# Design review: a minibinder for phytanoyl-CoA dioxygenase

Target, phytanoyl-CoA dioxygenase from Rhodospirillales: MSATATLPEALAAQLDALRADYDRDGAVRVRGAFGPEWLAMLDRGIERNMEEPGPMGKRYTPEGKPGMFFADYCNWQRIPEYREFLFHSPAAEIVGRLMGSRKVNLFHEHVLVKEPGTLEPTPWHHDQPYWTVDGFQVCSLWMALEPVPREAGVEYVAGSHRWGRWFRPKRFADQKDHPTDEFETMPDMEQVKRENRLLGWDLAPGDCVVFQGLTLHGAPGNHLPTRRRAVSSRWTGDDATYVLRNGFMSPPPLPGAPEPGGPMDSPVFPVVRRA

Starting binder, 94 residues: MRRDRGKVFYGNFVSDEDDGYIILLAYYEGKFYVYVFDDDGEFLFYILFDEDDEDELDEELEEEDEEIQELAEEAMELFEEKLDEGEDVIVVVR

A model of the two together, with the target as the first chain:
């Protein structure tokens, strides 16, 4: 039996209603997904993470200023609060229902903290060309610990996950293309935005967005007067297989990773839910 | 002395300058994983070798920048120092 918590009836009904939207659009908002106990858990986990960054932690601090942002990932094995959230919160059940997947593996967690005045936007991209996962049942569950108005949140291009197109990753720090010719160059996003429906939502603490691994998305910098702490957990389903990419891979091939071409199941990408 | 086959050991070399590399070292089930990142934290490549073949690291790095070779040697030395002290994880800052 999965360690995933049983969902409240209202949340289960919401997910049933959202599944067709998820299939069509590649991104949906799930309201009231996480109670205050999970927000408090993640608050403590992020505090621990920032005090003791992991090996892949990144902090940008301009001279004479406090840190502008903090990013880290693949820390759940050492941070107990992250393990509790990933294995015992509604997250795995939520993504499993939306993907229509019997099995859900944890891929990894990612934390991004933007201080007020962090003006650098997250460039338009989609995730799967970065990631060591093939398959369609691949998604992120994105949430913030603070309220996020729509204009400050992530935007998504509806339906872009079904284009059958994979776009070359860029380095977030300097926008250079990664050293691979395997994927297409990103399209002109001004044209894409004019020709497609954009999605975005107001998020209260405890809400989340679930979006598919090929859904194009981007985000502004933190223009709000308060810190914004975002947790993005990444998950795979029944059709996912492990792959090595030429050039940039995120995460890099972790110790204990499975055989390329095979199932994700491994100590580093554990099964969290079985239906 | 027997190494713990289930533990993962990491080192992290972080530069506050524009140039440089970050080396992470992990050990899992009798193998070393040496990860090389650029100074922006972007993964470049890794080397995987059996714990019984420490010469393989030098061989795999022979054609790489001298700085990568030096950092990898430093990471291995620090890992062995940390292991002798009973540490499960190493973090190396450049």
């Amino acid at each position: 039996m999965s360690a995933t918590a049983t969902l409240p009836e209202a949340l289960a009904a919401q997910l049933d209603a959202l599944r067709a939207d998820y299939d069509r659009d590649g991104a949906v908002r799930v309201r009231g997904a996480f109670g205050p106990e999970w927000l408090a858990m993640l608050d403590r986990g992020i505090e621990r993470n920032m005090e003791e960054p992991g090996p892949m932690g990144k902090r940008y601090t301009p001279e004479g200023k406090p840190g502008m942002f903090f990013a880290d990932y693949c820390n759940w094995q050492r941070i107990p609060e992250y393990r509790e959230f990933l294995f015992h919160s509604p997250a795995a059940e939520i993504v499993g229902r939306l993907m229509g997947s019997r099995k859900v593996n944890l891929f990894h967690e990612h934390v991004l903290v933007k201080e007020p005045g962090t003006l650098e936007p997250t460039p338009w991209h989609h995730d799967q060309p970065y990631w060591t996962v093939d398959g369609f049942q691949v998604c992120s569950l994105w949430m913030a610990l603070e309220p996020v108005p729509r204009e400050a949140g992530v935007e998504y291009v509806a339906g872009s996950h079904r284009w059958g197109r994979w776009f070359r990753p860029k380095r977030f720090a300097d926008q250079k293309d990664h050293p691979t010719d395997e994927f297409e160059t990103m399209p002109d996003m001004e044209q894409v935005k004019r020709e497609n429906r954009l999605l975005g939502w107001d998020l209260a603490p405890g809400d989340c967005v679930v979006f598919q691994g090929l859904t194009l998305h981007g985000a502004p910098g933190n223009h709000l007067p308060t810190r914004r702490r975002a947790v993005s957990s990444r998950w795979t389903g029944d059709d996912a297989t492990y792959v090595l990419r030429n050039g940039f891979m995120s995460p890099p091939p972790l110790p204990g990773a499975p055989e390329p071409g095979g199932p994700m199941d491994s100590p580093v990408f554990p099964v969290v839910r079985r239906a | 002395m027997r190494r713990d086959r289930g533990k993962v050991f990491y080192g992290n070399f972080v530069s506050d300058e524009d140039d440089g590399y970050i080396i992470l070292l992990a050990y899992y089930e009798g193998k070393f994983y040496v990860y090389v990142f650029d100074d922006d934290g972007e993964f470049l490549f890794y080397i995987l070798f059996d714990e019984d073949d420490e010469d393989e690291l030098d061989e795999e790095l022979e054609e790489e920048d001298e700085e990568i070779q030096e950092l990898a040697e430093e990471a291995m030395e620090l890992f062995e120092e940390k292991l002798d002290e009973g540490e499960d994880v190493i973090v190396v800052v450049r």

The site consists mostly of target loops. One stretch runs from Pro55 to Lys58, and another, rich in proline, from Phe248 to Gly256, with Arg171 nearby. The starting binder meets them with a largely aromatic sheet and an acidic loop. All structures and effects on binding described here are computed, not measured, and may be mistaken. Every mutation is in the binder, and each mutant is built from and compared with the incumbent, the best design so far.

## 1. Positions 37, 42, 43 and 46

Mutating phenylalanine 37 to leucine, glutamate 42 to lysine, phenylalanine 43 to histidine and tyrosine 46 to glutamine gives a design that ranks far worse. The original rings cover target Met56, Met249, Pro252 and Pro253, while Glu42 pairs with target Arg171. The mutant cannot be placed reliably, perhaps because it sheds nonpolar surface and brings a positive charge toward the arginine.

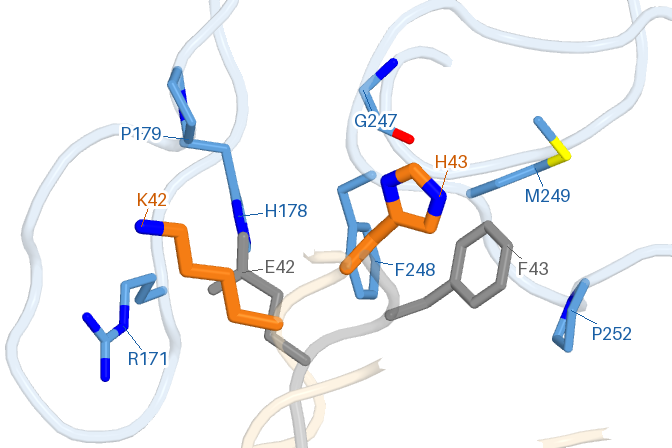
Phenylalanine 43 to histidine and glutamate 42 to lysine, with old side chains in gray, new ones in orange and target residues, including Arg171, Phe248 and Met249, in blue. Dashes in these pictures mark polar contacts in a single prediction; a bond that most other predictions lack is treated as absent in the text.

## 2. Positions 28, 35, 42 and 46

This mutant takes tyrosines 28 and 35 to phenylalanine, glutamate 42 to phenylalanine and tyrosine 46 to glutamate. Computed binding goes down sharply, and no dependable pose emerges. Possible costs include Tyr35's hydrogen bond to the backbone of target Pro253, Tyr46's contact with that proline and Glu42's salt bridge.

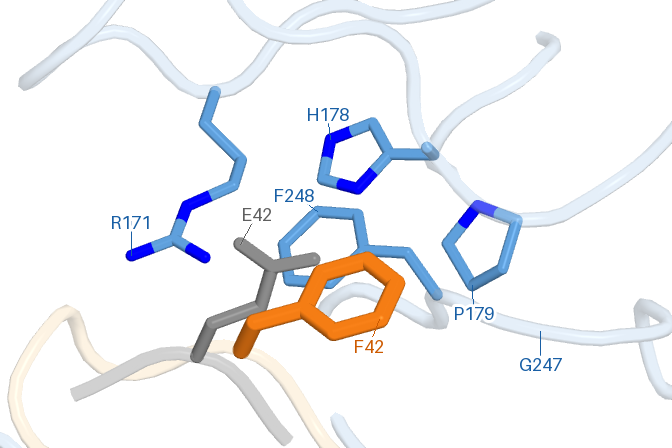
Glutamate 42 to phenylalanine, overlaid on the earlier pose near target Arg171 and Phe248.

## 3. Positions 33 and 42

Changing tyrosine 33 to arginine and glutamate 42 to valine is predicted to destabilize the complex greatly. The mutations remove a ring from target Pro255 and an acid from target Arg171. Either loss could matter, but the mutant's placement is too uncertain to tell.

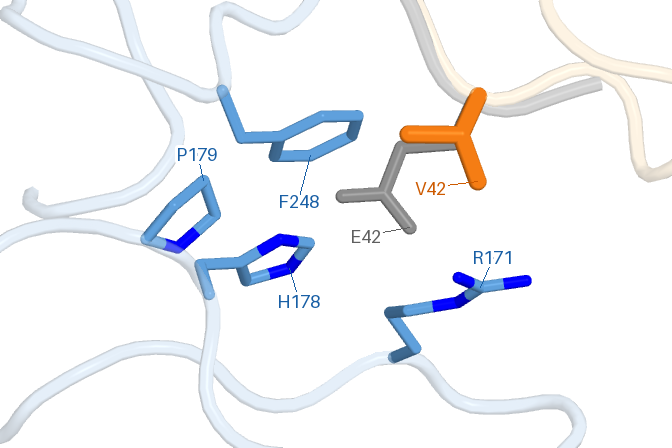
Glutamate 42 to valine, overlaid on the earlier pose near target Arg171 and Phe248.

## 4. Positions 12 and 41

With asparagine 12 to arginine and glycine 41 to asparagine, the mutant ranks better and becomes the incumbent. Asn12 only grazes target Gly54 and Pro55, whereas the longer Arg12 hydrogen-bonds to the Pro55 backbone. Asn41 adds faint contact with target Met56 and Lys58. These gains seem to outweigh Phe37 leaving target Pro252 and Phe43 leaving target Pro253.

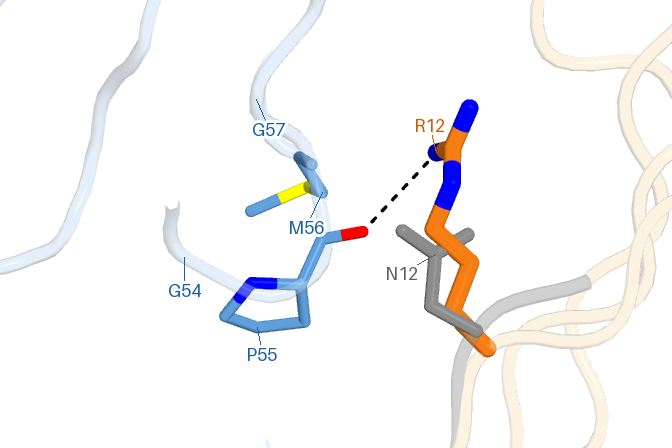
Asparagine 12 to arginine, beside target Gly54, Pro55, Met56 and Gly57.

## 5. Positions 39 and 91

Aspartate 39 to serine and valine 91 to isoleucine leave computed binding essentially unchanged, and neither is kept. Both positions lack lasting contact with the target before and after, which fits the neutral result.

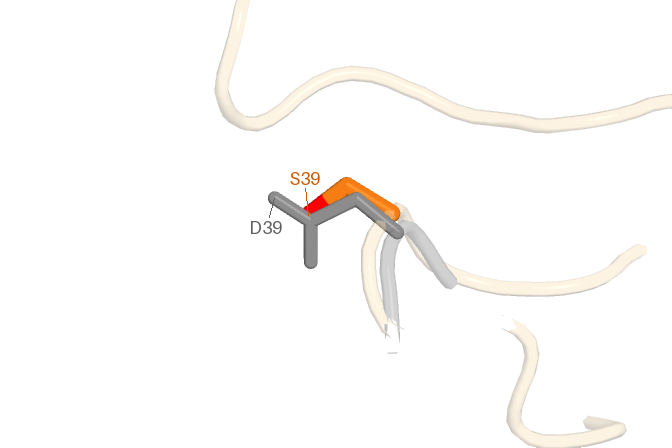
Aspartate 39 to serine, with no target residue close enough to draw.

## 6. Positions 24 and 90

Leucine 24 to tyrosine with isoleucine 90 to glutamine ranks worse. Tyr24 still rests against target Pro55 and adds a hydrogen bond to its backbone, but Arg12 loses its own bond there, suggesting competition. Phe43 leaves target Met249, and position 90 no longer brushes target Pro53. New links from Asn41 to target Gly57 and from Glu42 to target Lys58 apparently fail to compensate.

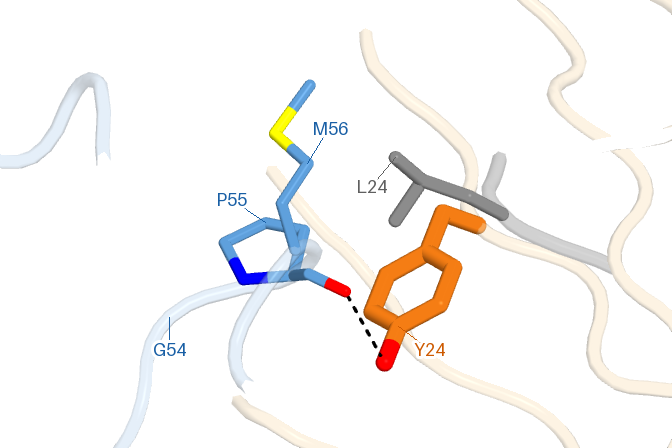
Leucine 24 to tyrosine, beside target Gly54, Pro55 and Met56.

## 7. Positions 13, 14, 42 and 82

This mutant combines phenylalanine 13 to valine, valine 14 to aspartate, glutamate 42 to aspartate and lysine 82 to alanine. Computed binding goes up sharply, and all four mutations pass into the new incumbent.

Only position 42 contacts the target. Glu42 by now merely skims target Arg171, Phe248 and their neighbors, while the shorter Asp42 settles against Phe248. Elsewhere, Tyr10 reaches target Pro255, Arg12 adds a hydrogen bond to the backbone of target Gly57, and Phe43 regains target Pro253. A shorter side chain may let the binder seat more closely, although the other mutations could contribute indirectly.

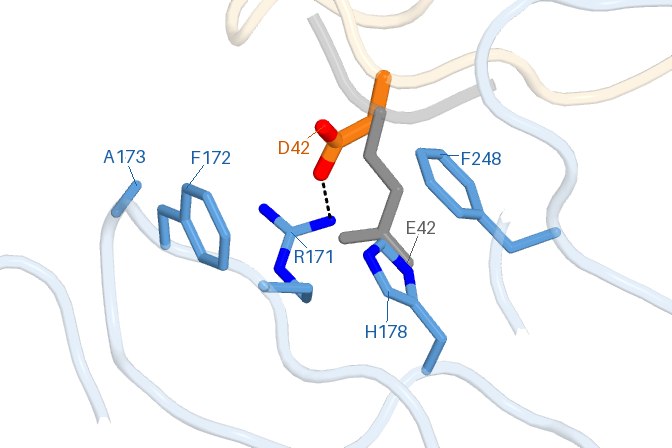
Glutamate 42 to aspartate, near target Arg171, Phe172, Ala173 and Phe248.

## 8. Positions 12, 37, 41 and 42

Arginine 12 to asparagine, phenylalanine 37 to methionine, asparagine 41 to glycine and aspartate 42 to glutamate together rank far worse. Positions 12 and 41 lose their hydrogen bonds to the target backbone, and Met37 gives up the ring's contact with target Met56. The binder shifts, pulling Val8 and Tyr10 off the target prolines. Glu42 forms a salt bridge with target Lys58, seemingly a poor exchange.

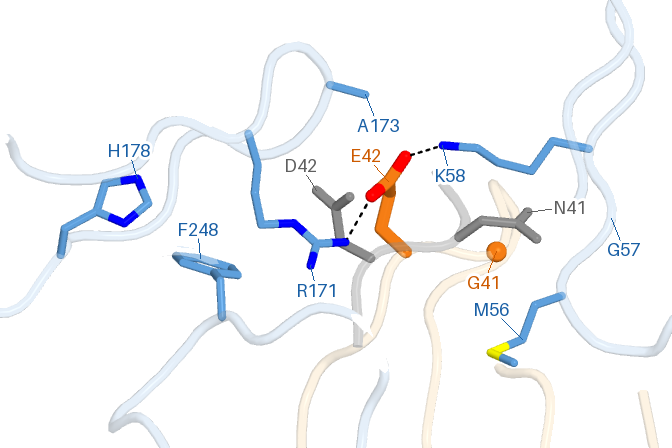
Aspartate 42 to glutamate and asparagine 41 to glycine, near target Gly57, Lys58, Arg171 and Phe248.

## 9. Positions 33, 42, 43 and 91

The mutations are tyrosine 33 to phenylalanine, aspartate 42 to glutamate, phenylalanine 43 to aspartate and valine 91 to isoleucine. They are predicted to destabilize the complex severely. Phe33 keeps target Pro255 but, lacking a hydroxyl, loses the hydrogen bond to target Gly256. Asp43 abandons target Met249, Pro252 and Pro253, a nonpolar patch ill suited to a charge. In the shifted pose, position 42 loosens from target Phe248, position 91 leaves target Pro55, and Val89 leaves target Gln77 and Arg78.

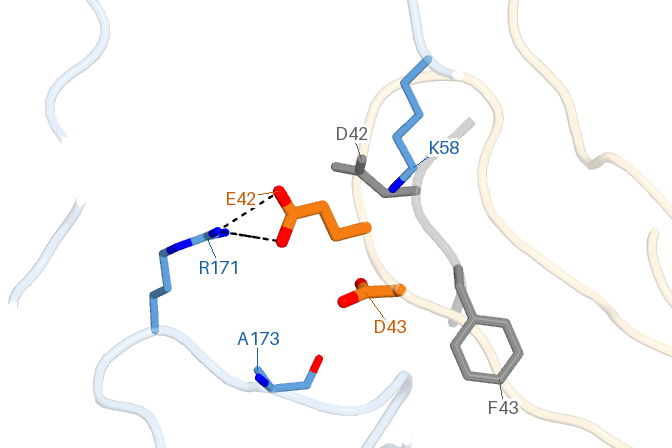
Phenylalanine 43 to aspartate and aspartate 42 to glutamate near target Lys58 and Arg171, with the old binder overlaid on the new pose.

## 10. Positions 12, 24, 37 and 67

After arginine 12 to alanine, leucine 24 to tyrosine, phenylalanine 37 to glutamine and glutamate 67 to aspartate, computed binding goes down steeply. Tyr24 again bonds to the backbone of target Pro55, but Ala12 cannot replace the arginine's hydrogen bonds, and positions 24 and 37 both release target Met56. The binder moves, costing Tyr10, Tyr33 and Phe43 some of their contacts. Position 67 stays off the interface.

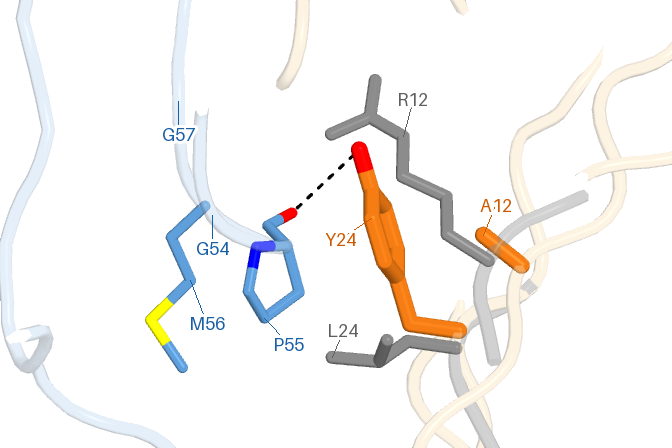
Leucine 24 to tyrosine and arginine 12 to alanine, beside target Pro55, Met56 and Gly57.

## 11. Positions 63 and 91

Glutamate 63 to aspartate with valine 91 to isoleucine ranks far worse. Position 63 makes no stable contact, but this incumbent's Val91 lies against target Pro55, and Ile91 does not. Tyr10 also leaves target Pro255, while Arg12 and Tyr33 lose their bonds to target Gly57 and Gly256, respectively. Isoleucine may be tolerated in mutant 5 because position 91 is not yet engaged there, leaving room for its extra bulk.

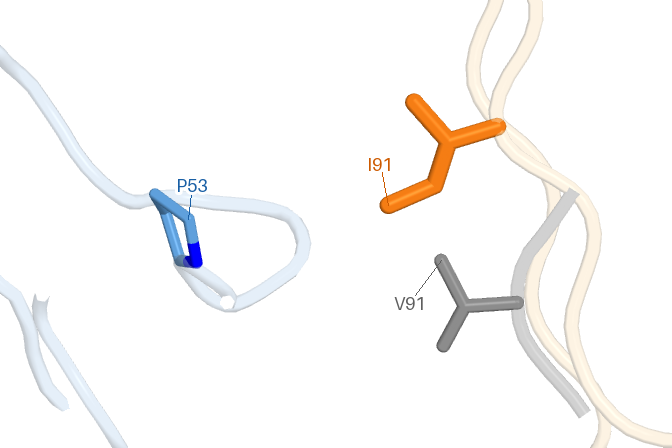
Valine 91 to isoleucine near target Pro53, with the old binder overlaid on the new pose.

## 12. Positions 28, 35, 42 and 89

Tyrosine 28 to leucine, tyrosine 35 to lysine, aspartate 42 to alanine and valine 89 to serine are predicted to destabilize the complex greatly. No trustworthy pose results. In the incumbent, the tyrosines cover target Pro252, Pro253, Pro255 and Gly256, Asp42 meets target Phe248, and Val89 meets target Gln77 and Arg78, so the damage is probably widespread.

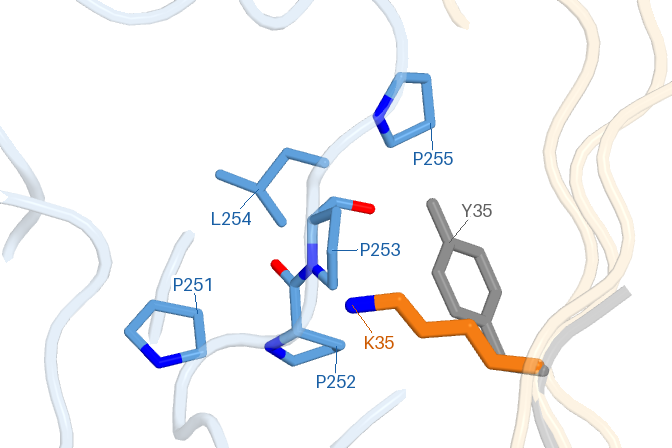
Tyrosine 35 to lysine, overlaid on the earlier pose near target Pro252, Pro253 and Pro255.

## 13. Positions 10, 24, 38 and 43

This mutant carries tyrosine 10 to phenylalanine, leucine 24 to tyrosine, aspartate 38 to glutamate and phenylalanine 43 to valine. It ranks far worse. Tyr24 once more bonds to target Pro55, while Arg12 and Tyr33 lose their hydrogen bonds to the target backbone. Phe10 leaves target Pro255 and only grazes Pro55, and the smaller Val43 trades target Met249, Pro252 and Pro253 for Phe248. Glu38 gains just a glancing contact with target Lys58.

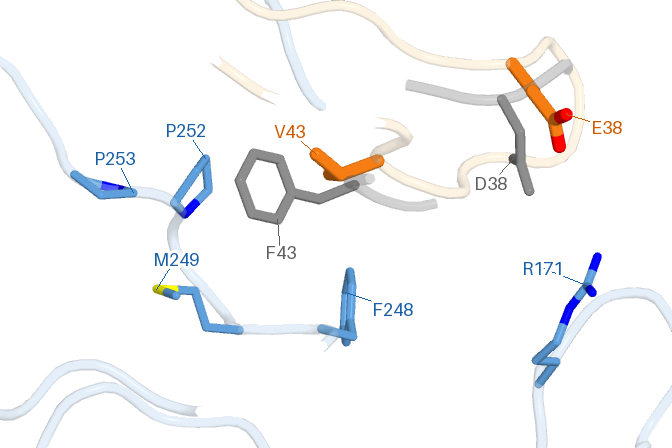
Phenylalanine 43 to valine and aspartate 38 to glutamate, near target Phe248, Met249, Pro252 and Pro253.

## 14. Positions 8, 12, 35 and 41

With valine 8 to arginine, arginine 12 to isoleucine, tyrosine 35 to aspartate and asparagine 41 to aspartate, computed binding goes down markedly. The binder has no well-defined placement. Charges replace side chains that lie against target Pro252, Pro253 and Pro255, and the new side chains at 12, 35 and 41 cannot donate hydrogen bonds to the target backbone. Both effects plausibly contribute.

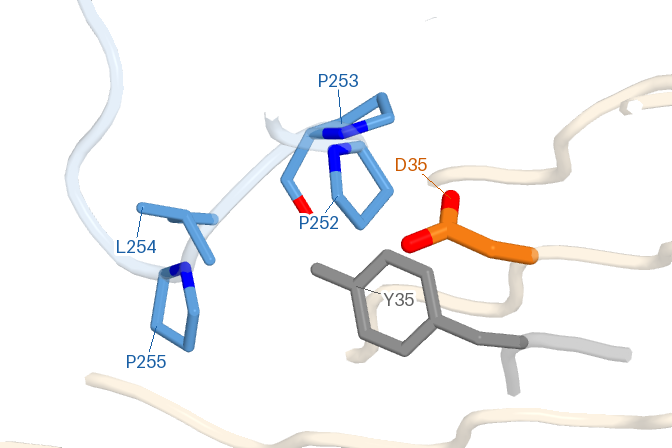
Tyrosine 35 to aspartate, near target Pro252, Pro253, Leu254 and Pro255.

## 15. Positions 5 and 73

Arginine 5 to proline with glutamate 73 to asparagine ranks worse. Neither position holds the target before or after, yet Val89 parts from target Gln77 and Arg78, and Val91 from target Pro55. Direct contacts do not explain these losses.

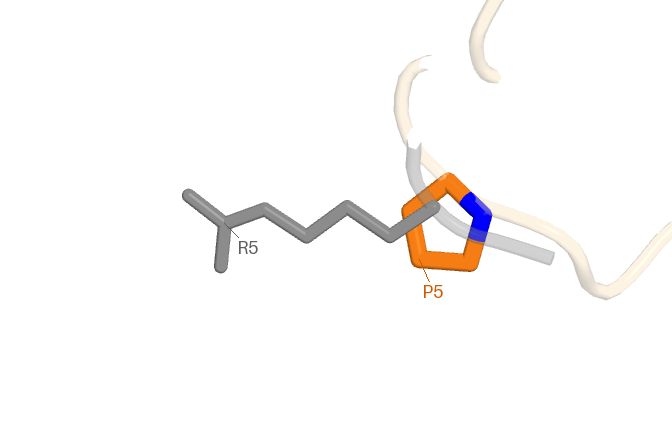
Arginine 5 to proline, with no target residue close enough to draw.

## 16. Positions 5 and 91

Pairing arginine 5 to proline with valine 91 to isoleucine is predicted to destabilize the complex. Position 5 remains off the interface, while position 91 again loses target Pro55. Tyr10 leaves target Pro255, Tyr33 loses its bond to target Gly256, and Val89 leaves target Gln77. The resemblance to mutant 11 suggests a role for Ile91 without isolating it.

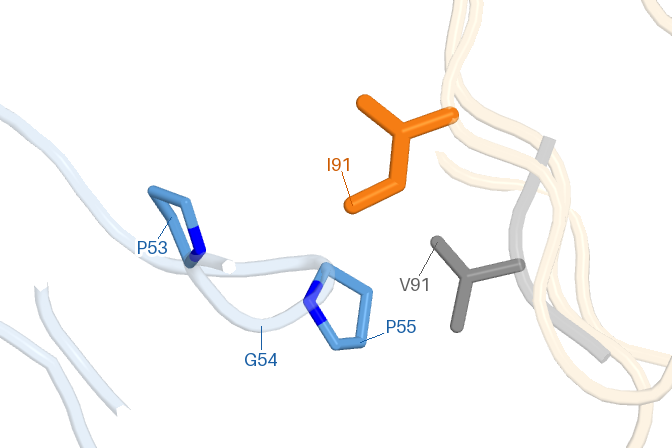
Valine 91 to isoleucine near target Pro53, Gly54 and Pro55, with the old binder overlaid on the new pose.

## The resulting design

Mutant 7 is the best design overall, ranking far better than the start with a confidently predicted interface. It carries Arg12 and Asn41 from mutant 4, plus Val13, Asp14, Asp42 and Ala82.

Final sequence: MRRDRGKVFYGRVDSDEDDGYIILLAYYEGKFYVYVFDDDNDFLFYILFDEDDEDELDEELEEEDEEIQELAEEAMELFEEALDEGEDVIVVVR

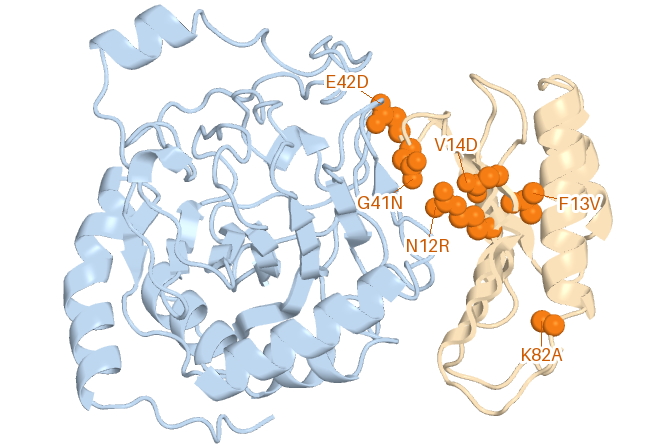
The final complex, with the target in pale blue, the binder in pale orange and side chains that differ from the start as orange spheres.

## What this target wants

The predictions favor an aromatic surface over the target's proline-rich loop, where flat rings suit the exposed prolines. Binder Tyr35, Phe43 and Tyr46 gather around target Pro253, while binder Val8, Tyr10, Tyr28 and Tyr33 surround target Pro255. Tyrosine seems especially apt at 33 and 35, where it also hydrogen-bonds to the target backbone.

Along target Pro55 to Lys58, the predictions favor hydrogen-bond donors, arginine at binder position 12 and asparagine at 41, supported by nonpolar Leu24, Phe37 and Val91. A short aspartate at 42 fits against target Phe248, and Val89 rests against target Gln77 and Arg78. The starting salt bridges to target Arg171 appear dispensable, since the best design does without them.

Designs rank worse when they put charges in place of the proline-facing rings, drop Arg12 or introduce Tyr24, Pro5 or, once that position meets the target, Ile91. These are the changes to avoid, although each comes with other mutations, so its individual cost remains an inference.